Mutational analysis of a minibinder against an integron gene cassette protein

The target was a bacterial integron gene cassette protein, or possibly one domain of it, and the binder was a helical miniprotein of 73 residues.

Target sequence: MKLLDEKLISRFRQIGEQIHTKNPLILAKFYAPWNDWEWLVSEYYPEANAFYGYVIKDGRWRWSYFSLPETVGWLQIERDTQFNECFFDI

Starting binder sequence: SLERMKAIRYEVLDNLGELASAYADVHAPDAEGTKEQLRAVISEGQASLPSRDPNEVRDEAIQRLRDILLAAQ

Predicted complex (target, then binder):
Amino acid sequence: MKLLDEKLISRFRQIGEQIHTKNPLILAKFYAPWNDWEWLVSEYYPEANAFYGYVIKDGRWRWSYFSLPETVGWLQIERDTQFNECFFDI
Amino acid sequence: SLERMKAIRYEVLDNLGELASAYADVHAPDAEGTKEQLRAVISEGQASLPSRDPNEVRDEAIQRLRDILLAAQ
Repeated sequence: MKLLDEKLISRFRQIGEQIHTKNPLILAKFYAPWNDWEWLVSEYYPEANAFYGYVIKDGRWRWSYFSLPETVGWLQIERDTQFNECFFDI
Repeated sequence: SLERMKAIRYEVLDNLGELASAYADVHAPDAEGTKEQLRAVISEGQASLPSRDPNEVRDEAIQRLRDILLAAQ
């Protein structure tokens, strides 16, 4: 299952960098069904194949760069297909 | 730039290691021994970033993490 499609990639490109924005637009949500980890994603860097987002893991919340490569399907990371874009307000 | 990509890759490797360790906590019978091996892969990858292609470092690390986790189950 692909975490990225052309629509999402284009949307990241339209919005651009948001690292200096207090309440950035969150364009996608990824999650691990085998634990409580979630990723609220605001940016994608194609040259690095890396995301920037708000990462929720084990009660910890932090902004970081991360990769969720599809070639590691054994980790079962999924995209929340019911998620709609929203501004970060936590 | 190449330096920015390596910095992003350093943090990406940190997060891959944490994700793999979380998986080991759920699925590996000897989670602590498994996590030690996973951390070693990440440390080696990060140490090699100054002299290697960052994409190759990332892809190699992913494969090694996978092999460790499959063997641990």

The site on the target included an aromatic and aliphatic patch (Trp34, Trp37, Trp39, Trp74, Leu75), a basic cluster (Lys57, Arg60, Arg62), a strand segment from Ser64 to Phe66, and a region around Glu17, Tyr45, Glu47 and Ala48. All structures and binding effects were computational predictions, and none was measured. Each candidate was made from, and compared with, the best design up to that point, termed the parent sequence. All mutations were in the binder, and target residues are identified as such.

Candidate 1 combined Met5→Arg, Leu19→Gln and Leu69→Gln, and ranked lower than the parent sequence. Leu19, in the first helix, had rested against target Trp34, Trp37, Trp39, Leu75 and Ile77. Of these, glutamine kept only Trp37, while adding a hydrogen bond to the backbone of target Ser67. Arg5 lost methionine's packing on target Glu47 and Ala48, whereas Gln69 stayed on target Trp74. Reduced nonpolar contact may have outweighed the polar gains.

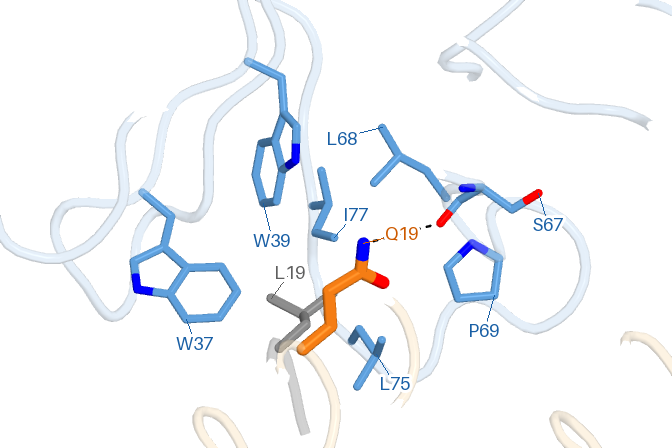
Leu19→Gln near target Trp37, Trp39 and Ser67, with the old side chain in gray, the new one in orange and target residues in blue. Each close-up shows one of several predicted models, with close polar atoms joined by dashes; the text goes by what most predictions agree on, which may be fewer bonds.

With Ile8→Ser, Leu19→Met and Ile62→Met, candidate 2 ranked about level with the parent sequence, which was retained. Ser8 still lay against target Tyr65. Met19 preserved much of leucine's hydrophobic role, contacting target Trp37, Trp39, Leu68 and Leu75, and Met62 in the third helix reached target Pro69. Small gains and losses may have cancelled.

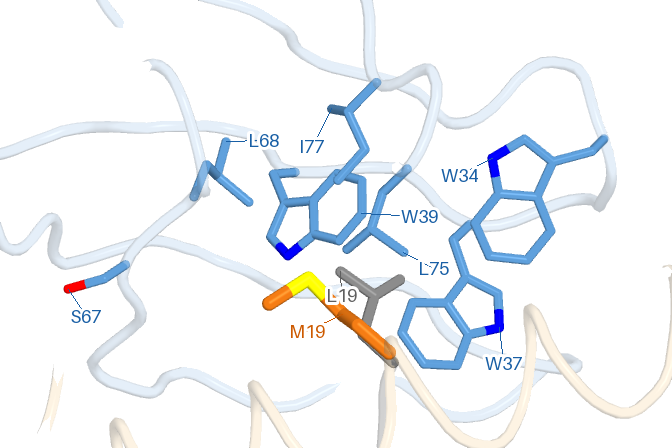
Leu19→Met with target Trp37, Trp39, Leu68 and Leu75.

Candidate 3 carried Arg9→Tyr, Val12→Phe and Ala22→Val. It ranked far lower, and no reliable binding arrangement was predicted. In the parent sequence, Arg9 hydrogen-bonded to the backbone of target Ala48, Val12 sat against target Tyr65, Phe66 and Ser67, and Ala22 met target Trp34 and Trp37. A phenyl ring may have been too large for valine's place beside the strand, although no mutation could be singled out.

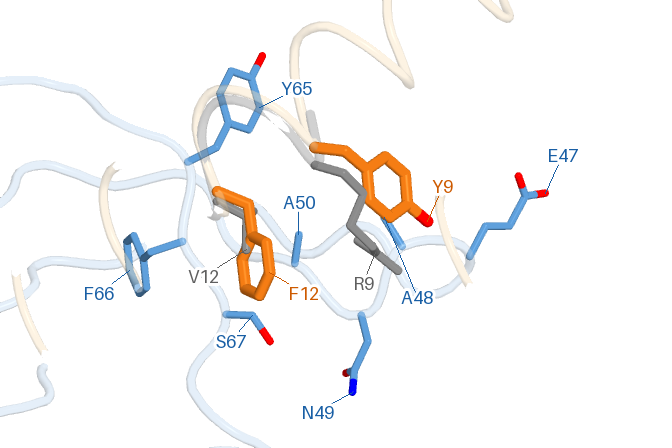
Val12→Phe and Arg9→Tyr with target Ala48, Tyr65, Phe66 and Ser67.

Val12→His, Tyr23→Met and Leu65→Arg also placed candidate 4 far lower, and the complex could not be modelled with confidence. These mutations again put a ring at position 12, removed the aromatic side chain lying on target Trp34 and Leu75, and introduced a charge at the edge of target Trp74. The result was consistent with limited room at position 12 but did not establish it.

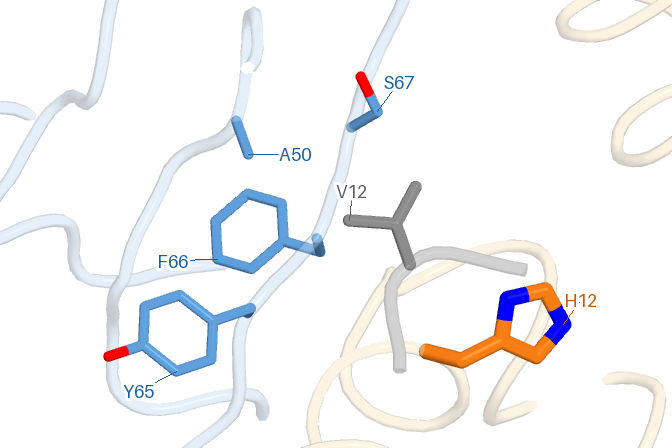
Val12→His, superimposed on the parent pose, with target Tyr65, Phe66 and Ser67.

In candidate 5, Leu19→Phe and Tyr23→Trp caused the modelled interface to deteriorate. Phe19 retained leucine's partners and added target Ala32, and Trp23 contacted target Trp34 and Leu75 as tyrosine had. Elsewhere, Arg9 lost its hold on target Ala48, and Asn15 lost its hydrogen bond to target Arg62. The larger rings may have displaced the helix enough to disturb these interactions.

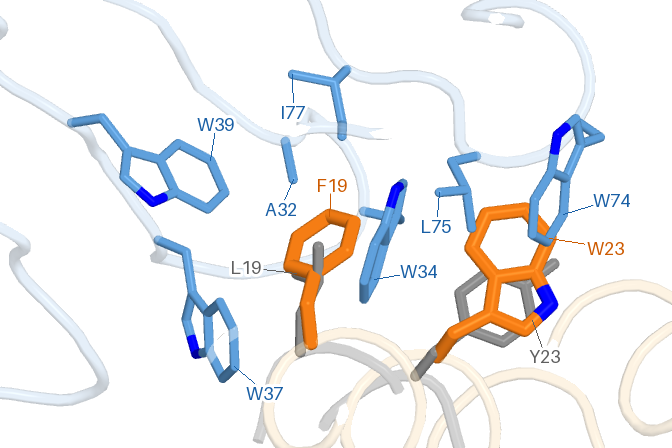
Leu19→Phe and Tyr23→Trp with target Ala32, Trp34, Trp37 and Leu75.

Candidate 6 (Arg9→Tyr, Leu16→Gly and Tyr23→His) ranked far lower and yielded no dependable pose. Leu16 had only grazed target Ser67, but glycine could have destabilized the first helix. The loss of arginine's hydrogen bond to target Ala48, or a smaller, more polar ring against target Trp34 and Leu75, could also have contributed.

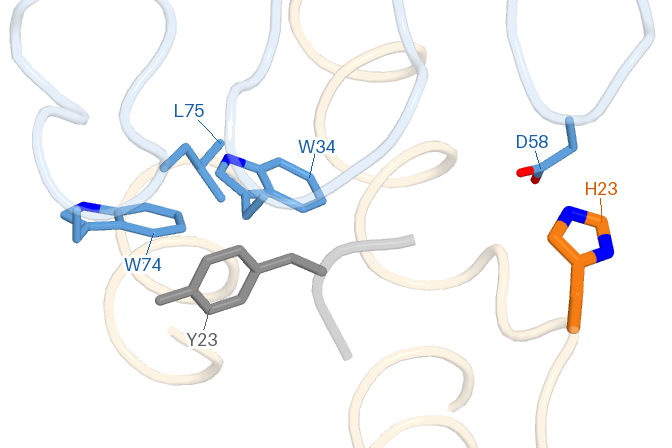
Tyr23→His, superimposed on the parent pose, with target Trp34, Trp74 and Leu75.

The modelled interface deteriorated in candidate 7, which contained Arg4→Tyr, Ala22→Ile and Arg66→Met. Arg4, in the N-terminal loop, had formed a salt bridge with target Glu17 and a hydrogen bond to target Tyr45. Tyrosine instead bonded to target Tyr65. Ile22 gained no partners beyond alanine's, while Met66 kept target Trp74 and added target Thr71. The lost salt bridge was one plausible cost.

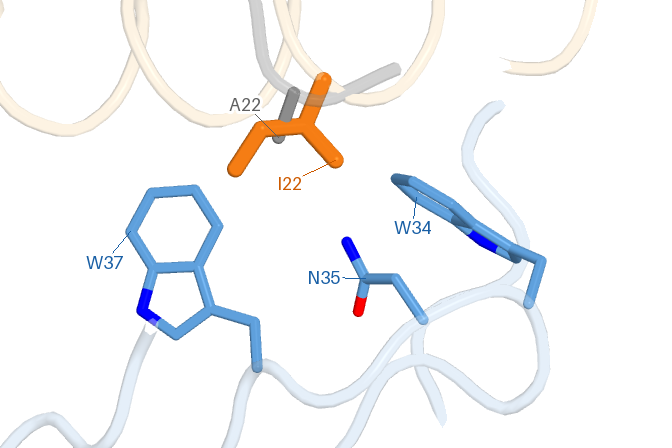
Ala22→Ile with target Trp34, Asn35 and Trp37.

Candidate 8 paired Glu11→Trp with Leu69→Pro and ranked lower. Glu11 had lain along target Ser64 and Tyr65, whereas tryptophan touched only Tyr65. Pro69 gave up leucine's contact with target Trp74, which binder Leu70 took over, and proline probably distorted the third helix. The hydrogen bond from Asn15 to target Arg62 also disappeared.

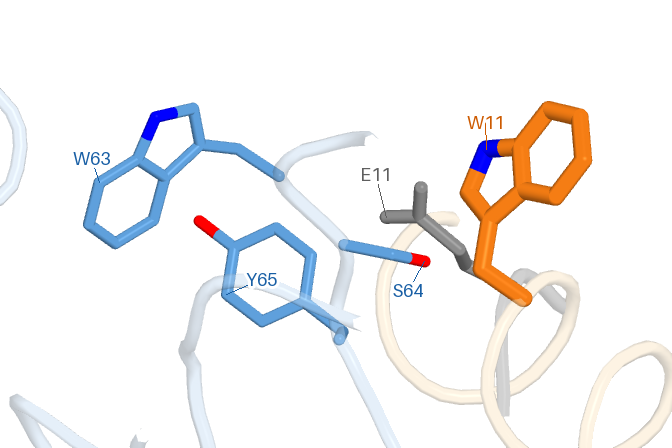
Glu11→Trp with target Trp63, Ser64 and Tyr65.

Ala22→Phe and His27→Tyr gave candidate 9 a lower rank. Phe22 extended alanine's contacts with target Trp34 and Trp37 to target Asn35, but Tyr27 made only marginal contact with target Trp34, on which histidine had rested. As in candidate 5, added aromatic bulk coincided with the loss of hydrogen bonds from Arg9 to target Ala48 and from Asn15 to target Arg62.

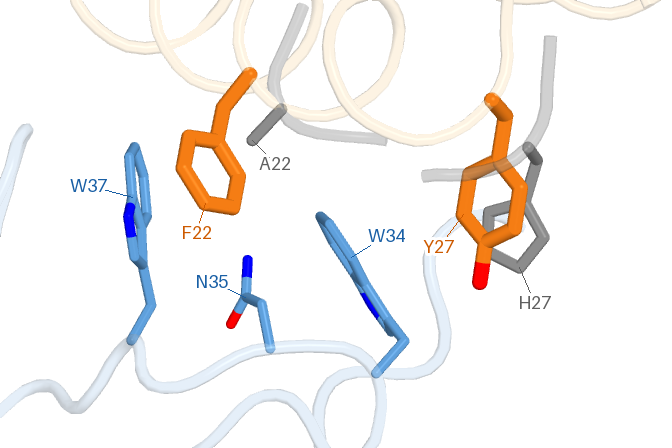
Ala22→Phe and His27→Tyr with target Trp34, Asn35 and Trp37.

Candidate 10 introduced Ile8→Asn and Leu19→Asp. The modelled interface improved greatly, and this design became the parent sequence. Asn8 remained against target Tyr65. Asp19 gave up leucine's hydrophobic contacts except target Trp37, but formed a salt bridge with target Lys57. At the N terminus, the Ser1 backbone bonded to target Glu17, and Arg4 gained target Ile19 and Glu43. Position 19 lay within reach of both the aromatic patch and the basic cluster, and a carboxylate may have exploited this in a way that neutral glutamine could not. The contribution of Asn8 was not separated.

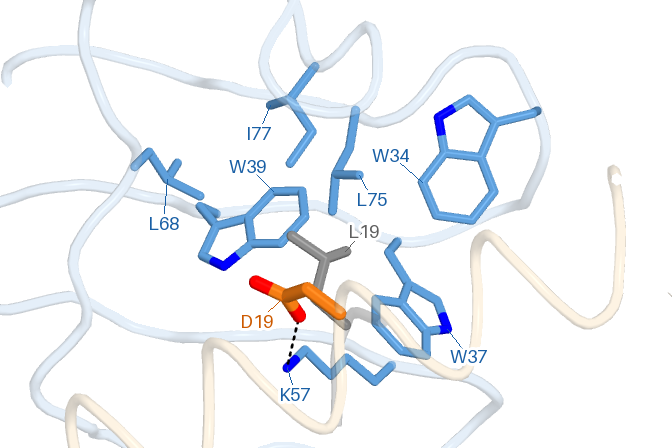
Leu19→Asp with target Trp34, Trp37, Trp39 and Lys57.

Candidate 11 carried Asn8→Ile, Asp19→Leu and Gly45→Ala, and ranked far lower. Leucine recovered its broad hydrophobic contacts at the expense of the salt bridge to target Lys57, and the recent N-terminal contacts vanished. Position 45, in the second helix, made no persistent target contact with either side chain. The reversal therefore supported the value of Asn8 and Asp19 as a pair.

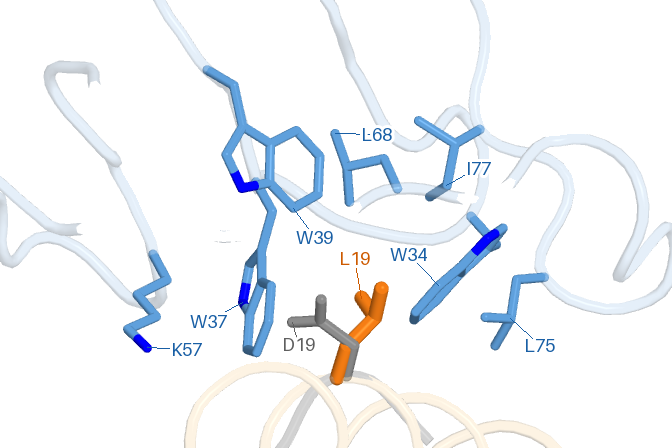
Asp19→Leu with target Trp37, Trp39, Lys57 and Leu75.

With Glu11→Leu, Ala20→Ile and Asn55→Arg, the modelled interface of candidate 12 deteriorated sharply. In the current parent sequence, Glu11 formed a salt bridge with target Arg62 and a hydrogen bond to the backbone of target Tyr65. Leucine could supply neither and scarcely reached the strand. Ile20 gained packing on target Trp74 and Leu75, and Arg55 kept a hydrogen bond to the backbone of target Glu47 while adding target Ala48. These additions apparently did not compensate.

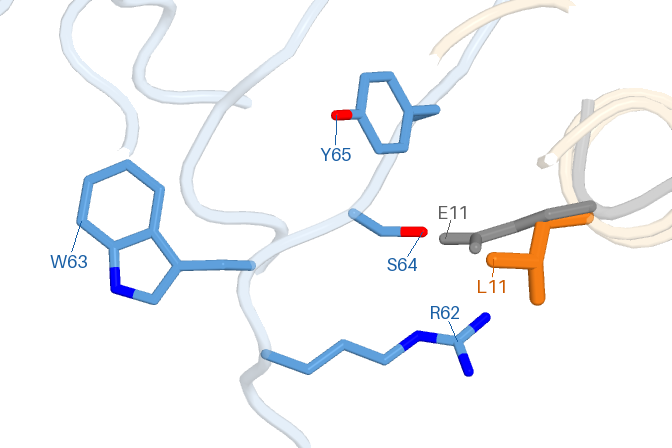
Glu11→Leu with target Arg62, Ser64 and Tyr65.

Candidate 13, bearing His27→Gln, Arg58→Asn and Arg66→Leu, ranked far lower, with no trustworthy placement on the target. His27 had contacted target Trp34, Arg66 had lain on target Trp74, and Arg58 had bonded to the backbone of target Ala48. Asparagine may have been too short to maintain that bond, but without a pose the cause remained unresolved.

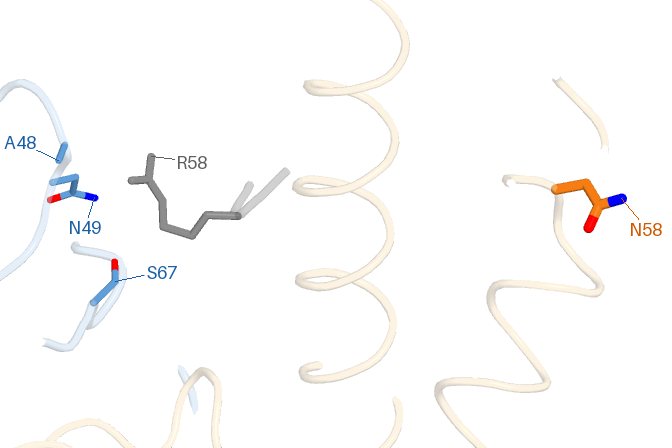
Arg58→Asn, superimposed on the parent pose, with target Ala48, Asn49 and Ser67.

Glu18→Lys and Arg66→Leu produced a large deterioration of the modelled interface in candidate 14. Glu18 had rested on target Trp37 and formed salt bridges with target Lys57 and Arg60. Lysine lost these interactions and brought a positive charge close to target Arg62. Leu66 still contacted target Trp74 and added target Val72, so the charge reversal was the likelier cause, although binder Ile62 also left target Trp74.

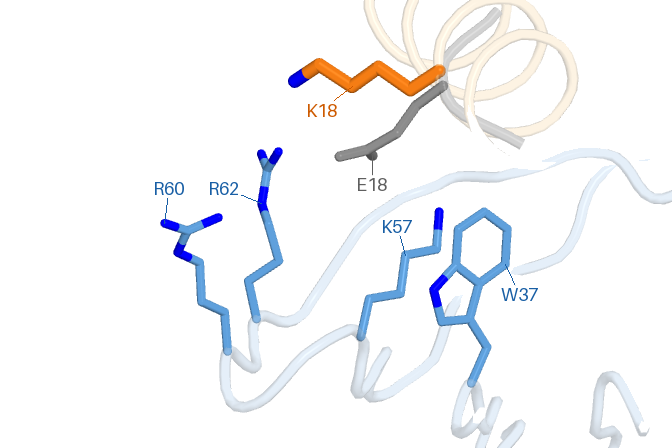
Glu18→Lys with target Trp37, Lys57, Arg60 and Arg62.

Candidate 15 combined Asn15→Lys with Asn55→Ile and likewise ranked far lower. Asn15 had hydrogen-bonded to target Arg62 and the backbone of target Tyr65, whereas lysine placed a like charge beside that arginine. Ile55 exchanged a hydrogen bond to the backbone of target Glu47 for packing on target Ala48, and Arg4 lost its polar contacts. Repulsion from the basic cluster again offered a plausible explanation.

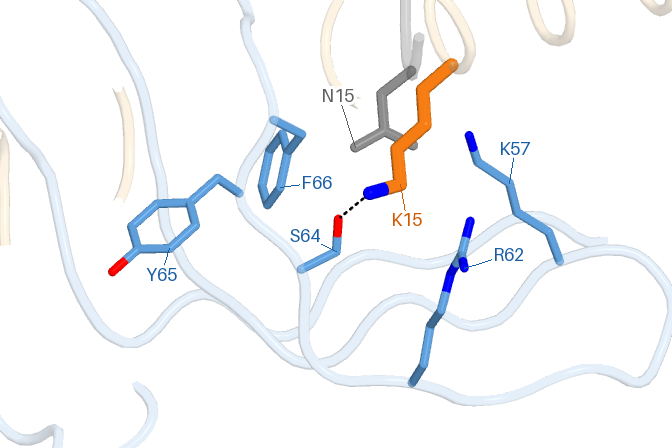
Asn15→Lys with target Lys57, Arg62, Ser64 and Tyr65.

Met5→Glu, Ser21→Asp and Arg58→Gln ranked candidate 16 higher, and it became the parent sequence. Gln58, in the third helix, kept arginine's hydrogen bond to the backbone of target Ala48 and added one to that of target Asn49. Glu5 surrendered methionine's packing on target Tyr45, Ala48, Ala50 and Tyr65, and position 21 remained without a lasting contact. Lys6 replaced Arg4 as the salt-bridge partner of target Glu17. The glutamine amide, the rearranged N terminus or the added negative charge could each have helped.

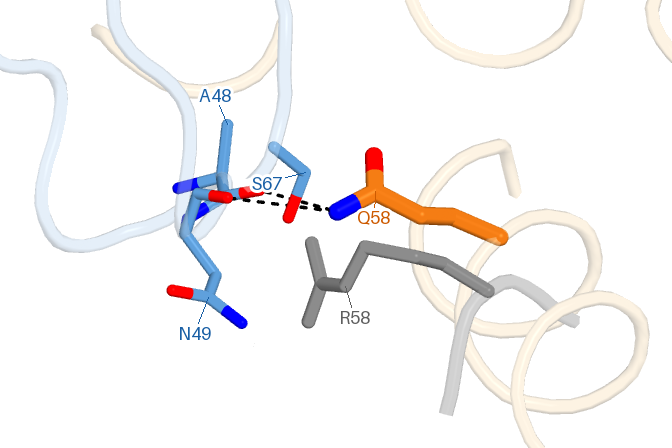
Arg58→Gln with target Ala48, Asn49 and Ser67.

Candidate 17 contained Ala7→Ile, Glu11→Met and Leu16→Tyr. It ranked far lower, and its position on the target was uncertain. Ala7 had sat against target Tyr65 and Leu16 against target Pro69, so larger side chains may have crowded both places. Methionine also removed the carboxylate at position 11, which had hydrogen-bonded to the backbone of target Tyr65.

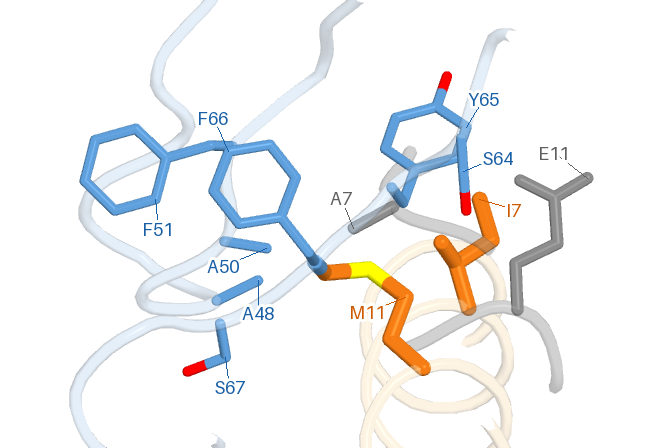
Glu11→Met and Ala7→Ile with target Ser64, Tyr65 and Phe66.

Candidate 16 was the best design overall. It ranked far higher than the starting binder, had a confidently predicted interface, and carried Met5→Glu, Ile8→Asn, Leu19→Asp, Ser21→Asp and Arg58→Gln.

Final binder sequence: SLEREKANRYEVLDNLGEDADAYADVHAPDAEGTKEQLRAVISEGQASLPSRDPNEVQDEAIQRLRDILLAAQ

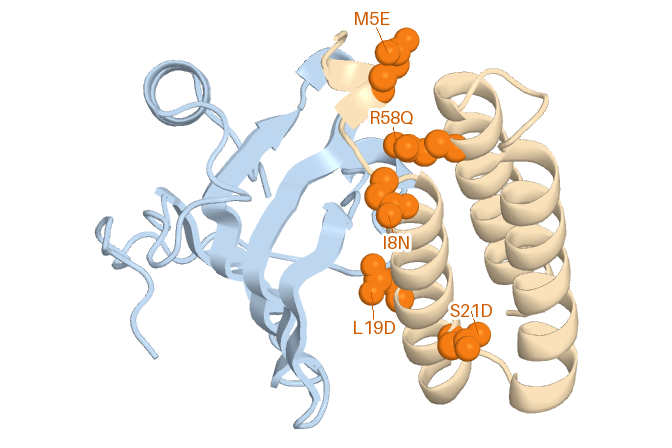
The final complex, with the target in pale blue, the binder in pale orange and side chains that differ from the start as orange spheres.

Taken together, the predictions favored a first helix presenting acidic and neutral polar groups to the target's basic cluster. In the final model, Glu18 paired with target Lys57, Arg60 and Arg62, Asp19 paired with target Lys57, and Asn15 linked the cluster to the adjoining strand through hydrogen bonds. Glu11 bonded to the backbone of target Tyr65, against which the compact Ala7, Asn8 and Val12 lay. Ala22, Tyr23 and His27 covered target Trp34 and Trp37. From the third helix, the amides of Asn55 and Gln58 engaged the target backbone from Glu47 to Asn49, while Leu65 and Leu69 supplied nonpolar contact with target Trp74.

The predictions disfavored candidates with lysine at binder position 15 or 18, hydrophobic replacements for Glu11, rings at position 12, larger residues at position 22, or glycine or proline introduced into the contacting helices. Because mutations were always tested in combination, these preferences remained inferences. Broadly, the models favored complementary charge and backbone hydrogen bonding over added hydrophobic bulk, even beside the target's tryptophans.